Side-chain changes in a minibinder against YfcL

The target was the YfcL protein.

Target sequence: MTFSTVLNKFASSLPGTDTYVKLRQSMQTLIQEDPNNASVYFLVFGFARTYVMLYEDQEVSPQFAEDNQKLMLSYLHILDEALQKGDAASLYHALNRVVNEYENSKKVF

Starting minibinder: NKILKRILRKLRSKIKAFLKKYSGSGKSPSDGEAAALLSELNELARIWNFLYYIYIASGGSDDD

Predicted complex (target, then binder):
Amino acid sequence: MTFSTVLNKFASSLPGTDTYVKLRQSMQTLIQEDPNNASVYFLVFGFARTYVMLYEDQEVSPQFAEDNQKLMLSYLHILDEALQKGDAASLYHALNRVVNEYENSKKVF
Amino acid sequence: NKILKRILRKLRSKIKAFLKKYSGSGKSPSDGEAAALLSELNELARIWNFLYYIYIASGGSDDD
Repeated sequence: MTFSTVLNKFASSLPGTDTYVKLRQSMQTLIQEDPNNASVYFLVFGFARTYVMLYEDQEVSPQFAEDNQKLMLSYLHILDEALQKGDAASLYHALNRVVNEYENSKKVF
Repeated sequence: NKILKRILRKLRSKIKAFLKKYSGSGKSPSDGEAAALLSELNELARIWNFLYYIYIASGGSDDD
């Protein structure tokens, strides 16, 4: 299991809570299998966990679900690019970028 | 269970604060500083995940 394969599976899945349950579980697994990148997986785990907590018992519009999937994908792509480079500076800057973008977002998750 | 839940919340808040602190600094660290910061973040994330597994295995709820 790699972050890229989890990203691709998320991207090809239907927008909905079940997809985030799977993302959350995959991030937990990656923390254990690749602990040297645990902070990346923890950040994504937190986002996915929050989405599930907020929306698992709610109906959301198809547009809301699609918009959230696109937003999550944008974060996943930033992190995946840095993981492929593999150097500490790239990973640090990617984490900062995602957190900064999240803090300036509507925080719907 | 109540005590462990409180420890998990405090640790999660600490990791979140750590991430926010470095996202908003505006300063670029050296490669060595970046590696040290990542190592600390990775260690905190590993500890949190281990405690989370214990909490869930003991019947804990992920409601908060």

All structures and effects on binding described here came from computation, not from experiment.

The first step changed binder Asp31, in helix 2, to Glu and left the ranking about the same. Aspartate had only grazed target Ala88 and Ala89. The longer glutamate hydrogen-bonded to their backbone and rested against target Asp87 and Ala88, but this brought two negative charges together, and binder Ser23 lost a backbone hydrogen bond to target Asn96. Gains and costs may have cancelled. The starting design remained the current lead.

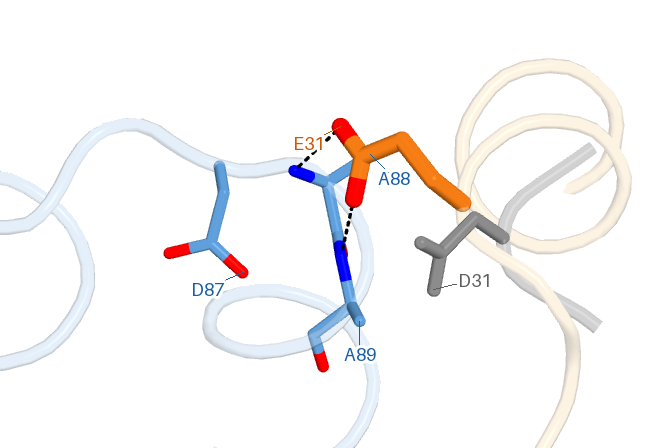
Binder Asp31 to Glu beside target Asp87, Ala88 and Ala89, with the old side chain gray, the new one orange and target residues blue. These views use one predicted model apiece and draw its polar contacts as dashes; only those that persist from model to model count as bonds in the text.

Changing binder Phe18 to Ile, in helix 1, ranked far better. Phenylalanine had made no lasting contact with the target, whereas Ile18 formed a backbone hydrogen bond to target Tyr92. Binder Pro29 and Asp31 gained packing against target His93 and Ala89, respectively, although binder Ser23 and Ala34 each gave up a contact. An isoleucine side chain cannot hydrogen-bond, so the benefit was probably indirect, perhaps a better seating of the helix. This variant became the current lead.

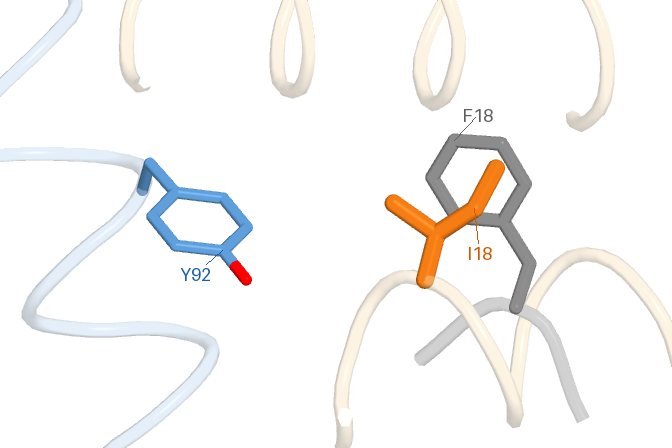
Binder Phe18 to Ile, shown with target Tyr92.

The next step paired binder Lys21 to Met with Asn42 to Phe and ranked far worse, so neither was kept. Lys21, in the loop, had only brushed target Tyr92 and Asn96. Asn42, in helix 2, had hydrogen-bonded to the backbone of target Asn36, Ala38 and Ser39 and to the Ser39 side chain. The variant could not be placed reliably on the target, and this pairing alone could not show which change was responsible.

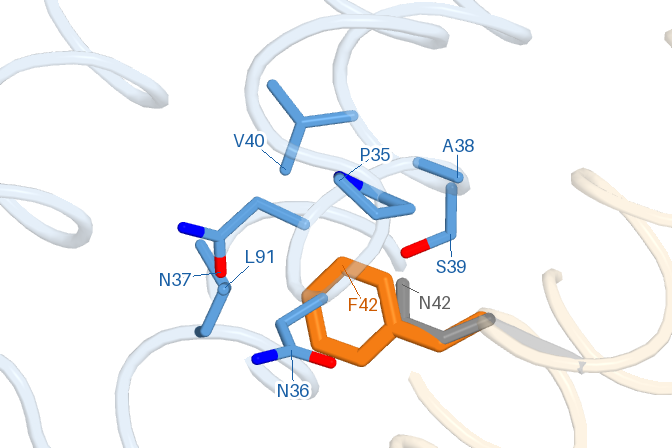
Binder Asn42 to Phe in the double variant, laid onto the earlier pose near target Pro35 through Val40 and Leu91.

On its own, binder Asn42 to Phe was predicted to be severely damaging and was discarded. Again no dependable binding arrangement emerged, so this change was sufficient without the one at position 21. Asparagine's small amide can both donate and accept hydrogen bonds, which suited the target backbone from Asn36 to Ser39. A phenyl ring could replace none of those bonds and was probably too bulky.

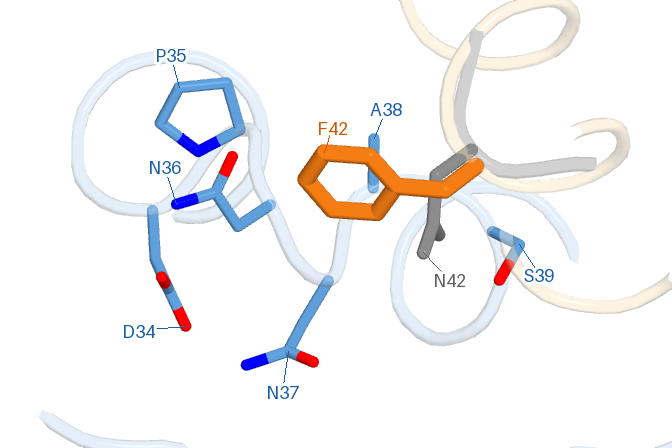
Binder Asn42 to Phe, laid onto the earlier pose beside target Asp34 through Ser39.

With binder Arg46 changed to Phe in helix 2, the design ranked far worse and was set aside. Arginine had lain against target Pro35 and hydrogen-bonded to its backbone. Phenylalanine kept only the packing. Farther away, binder Asp31 left target Ala89, and binder Asp62 lost its backbone hydrogen bond to target Arg49.

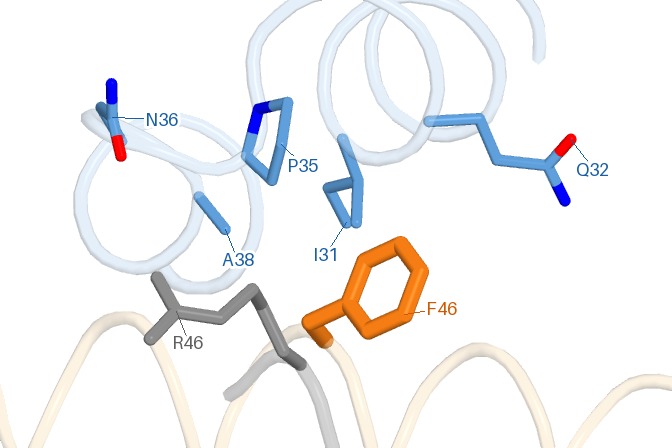
Binder Arg46 to Phe among target Ile31, Gln32, Pro35, Asn36 and Ala38.

Binder Arg46 to Val was predicted to be tolerated, ranking about level with the current lead, which stayed in place. Valine also touched target Pro35 without the hydrogen bond, but the distant contacts survived. That bond therefore seemed dispensable, and phenylalanine's penalty more likely came from fitting a large, rigid ring against this target loop.

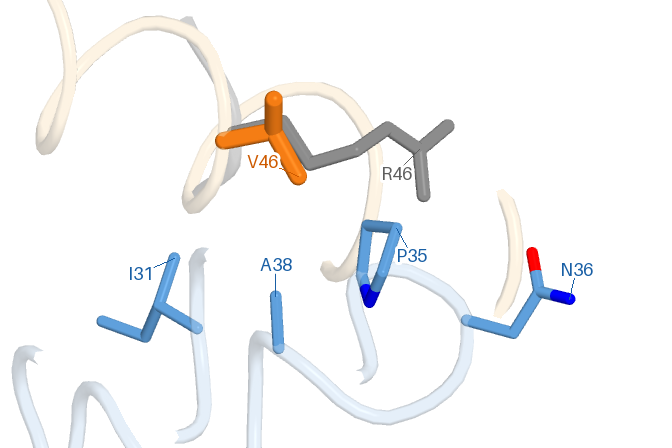
Binder Arg46 to Val with target Ile31, Pro35, Asn36 and Ala38.

Changing binder Ala34 to Gly ranked worse and was not adopted. The alanine methyl group, on helix 2, had nestled against target Ala89 and Tyr92, while glycine hardly reached them. Losing this small nonpolar contact probably mattered, and glycine's flexibility may also have loosened the helix.

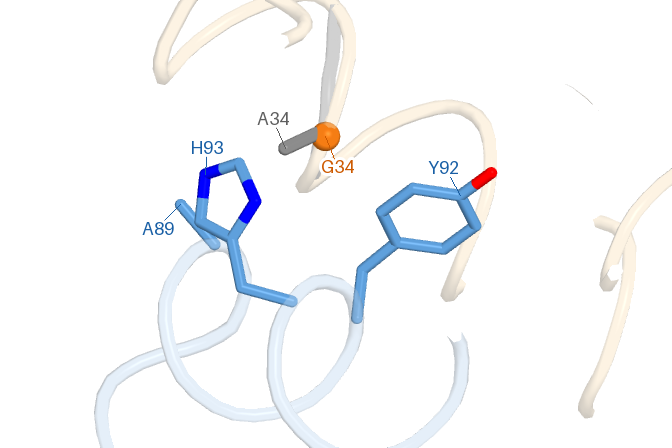
Binder Ala34 to Gly near target Ala89, Tyr92 and His93.

One helical turn along, binder Leu37 to Met was predicted to be damaging, so leucine stayed. Both side chains lay against target Tyr92, but the variant lost the contact between binder Asp31 and target Ala89. The contacts explained little else, although flexible, unbranched methionine may have supported the ring less firmly.

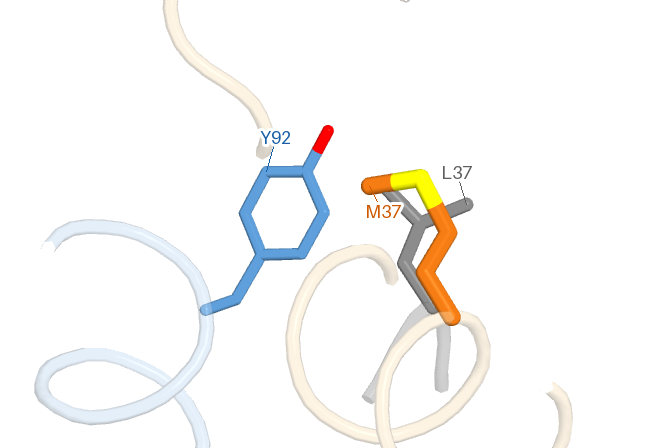
Binder Leu37 to Met beside target Tyr92.

Together, binder Arg12 to Ser and Trp48 to Ile ranked far worse, and both were dropped. Arg12, in helix 1, had sat near the similarly charged target Arg49, and serine made no stable contact. Trp48, in helix 2, had spanned target Phe42 and Phe45, whereas isoleucine reached only Phe42. Binder Asp31 and Ala34 also lost packing. Reduced aromatic coverage plausibly outweighed any relief of repulsion, but neither change was tested alone.

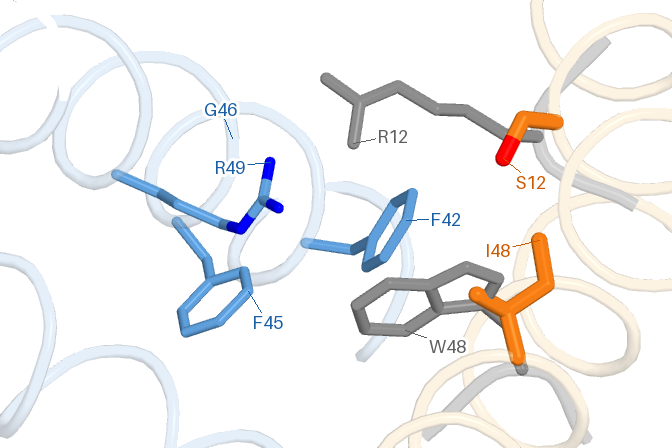
Binder Trp48 to Ile and Arg12 to Ser with target Phe42, Phe45, Gly46 and Arg49.

In the binder's loop, Tyr22 to Glu ranked worse and was not retained. Tyrosine had leaned on target Tyr92, while glutamate found no steady partner. A charged side chain that favors water was probably a poor substitute beside an aromatic ring.

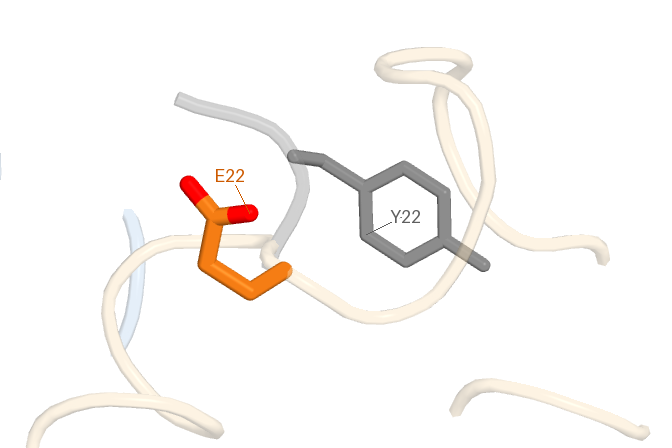
Binder Tyr22 to Glu, with the old binder laid onto the new pose and no target residue close enough to draw.

Binder Tyr22 to Ile ranked far worse, leaving the current lead unchanged. Isoleucine actually touched target Tyr92, Leu95 and Asn96 and made a backbone hydrogen bond to Asn96, while binder Ser23 and Leu41 gained contacts too. However, binder Ile18 lost its bond to target Tyr92, and binder Leu19 lost its hold on target Leu95 and Asn96. The new contacts apparently came at the expense of more valuable ones from helix 1.

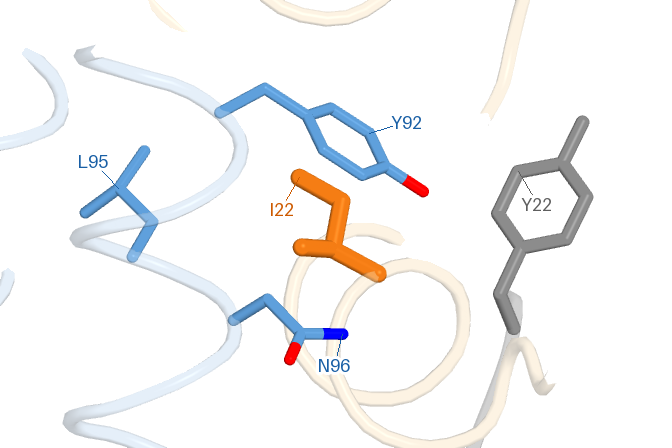
Binder Tyr22 to Ile near target Tyr92, Leu95 and Asn96, with the old binder laid onto the new pose.

Binder Ala34 to Trp was predicted to be highly damaging and was rejected. Alanine had fitted against target Ala89 and Tyr92, but with tryptophan no trustworthy complex was obtained. Taken with the glycine result, this suggested a tight space that rewarded a methyl group and could not hold a large ring.

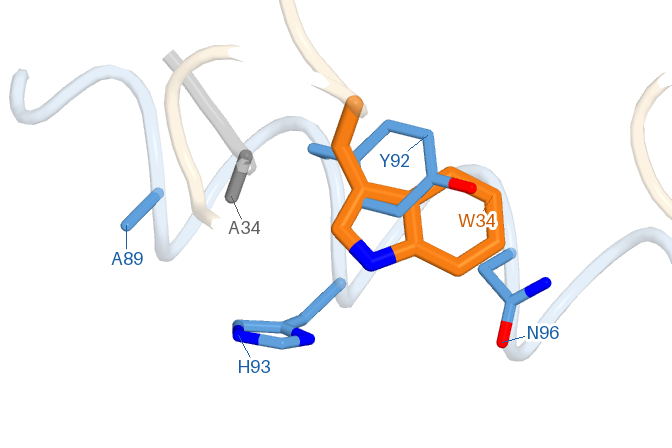
Binder Ala34 to Trp, laid onto the earlier pose by target Ala89, Tyr92, His93 and Asn96.

Combining binder Tyr22 to Leu with Leu38 to Glu ranked far worse, and neither went forward. Tyr22 had contacted target Tyr92, and Leu38, in helix 2, had covered target Ala88 and Leu91. The variant's position on the target was uncertain. Burying a charge on that nonpolar patch would be costly, but other replacements of Tyr22 had already hurt, so either change could have contributed.

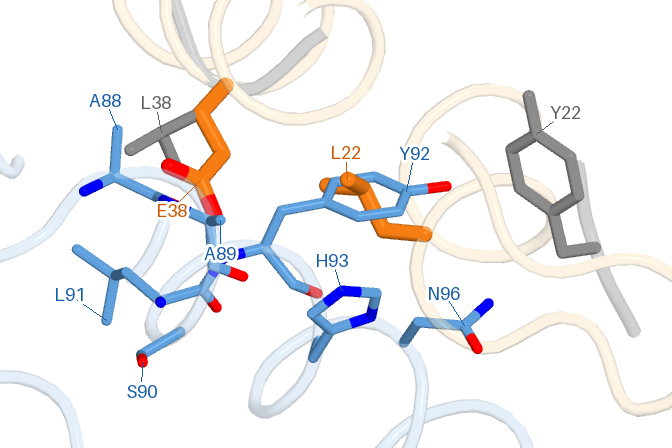
Binder Leu38 to Glu and Tyr22 to Leu, laid onto the earlier pose near target Ala88 through His93 and Asn96.

The step joining binder Lys16 to Ile with Tyr53 to Ile ranked better, and both entered the current lead. Position 16, in helix 1, had no persistent target contact before or after. Tyr53, in helix 2, had rested on target Gln32, whereas isoleucine only skimmed Gln28 and Gln32. Binder Ser23 gained a hydrogen bond to target Asn96. The local contacts did not explain the improvement, and neither change could be credited separately.

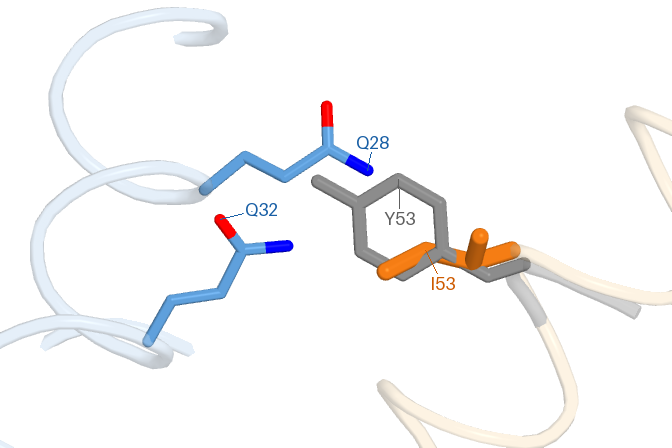
Binder Tyr53 to Ile beside target Gln28 and Gln32.

Binder Leu41 to Ala, in helix 2, was predicted to be advantageous and was carried forward. Leucine had pressed against target Tyr92, while alanine just reached target Ser39. Binder Leu38 now met Tyr92, although binder Tyr22 lost that contact and binder Asn42 stopped packing against target Asn36. Removing bulk may have let the helix settle more comfortably around the target's tyrosine.

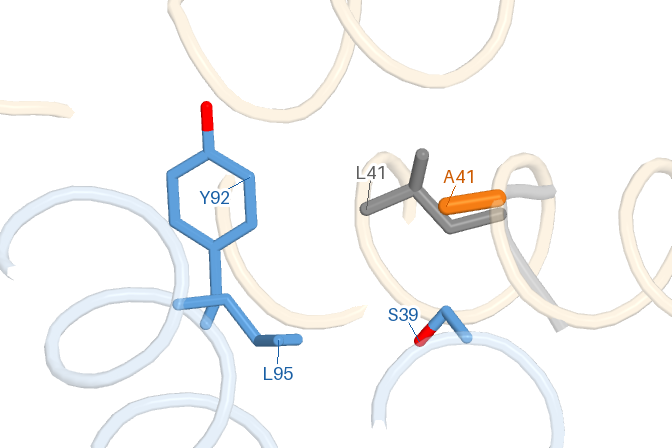
Binder Leu41 to Ala with target Ser39, Tyr92 and Leu95.

Changing binder Lys21 to Ser along with Leu37 to Val made little difference to the ranking, so the current lead stood. Where lysine had scarcely touched the target, Ser21 made a backbone hydrogen bond to target Tyr92, and valine preserved leucine's packing on that ring. Binder Leu19 and Tyr22 also gained contacts with it, but binder Ile18 lost its bond, and binder Pro29 and Asp31 lost packing. The exchange appeared roughly even.

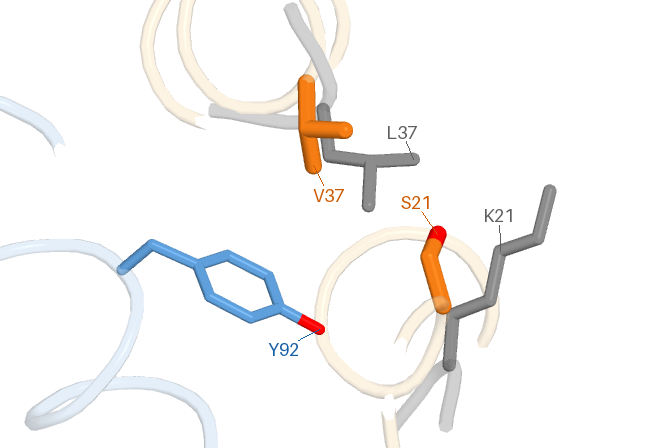
Binder Lys21 to Ser and Leu37 to Val around target Tyr92.

The best design overall carried Lys16 to Ile, Phe18 to Ile, Leu41 to Ala and Tyr53 to Ile. It ranked far better than the start, and its interface was predicted with confidence.

Its sequence: NKILKRILRKLRSKIIAILKKYSGSGKSPSDGEAAALLSEANELARIWNFLYIIYIASGGSDDD

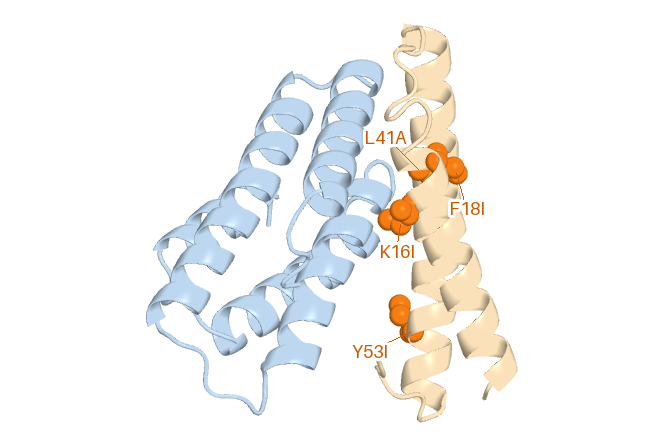
The whole final complex, with the target pale blue, the binder pale orange and side chains that differ from the start as orange spheres.

The predictions favored a binder that surrounded target Tyr92 and its neighbors with nonpolar side chains of modest size: alanine at binder positions 34 and 41, leucine at 37 and 38, and isoleucine at 18, with binder Leu19 lying against target Leu95 and Val99. At the target backbone from Asn36 to Ser39, they favored the small polar amide of binder Asn42, while position 46 accepted arginine or valine against target Pro35. The best model also covered target Phe42 and Phe45 with binder Trp48, helped by Ile15, Ala45 and Tyr52, and paired binder Asp62 with target Arg49, although none of these was varied alone.

The predictions disfavored large rings at binder positions 34, 42 and 46, glycine at 34, methionine at 37, and glutamate or isoleucine in place of Tyr22. Less certainly, they argued against a charge at 38 or a smaller side chain at 48. Overall, they favored a fit that preserved the neighboring contacts over one that simply added more.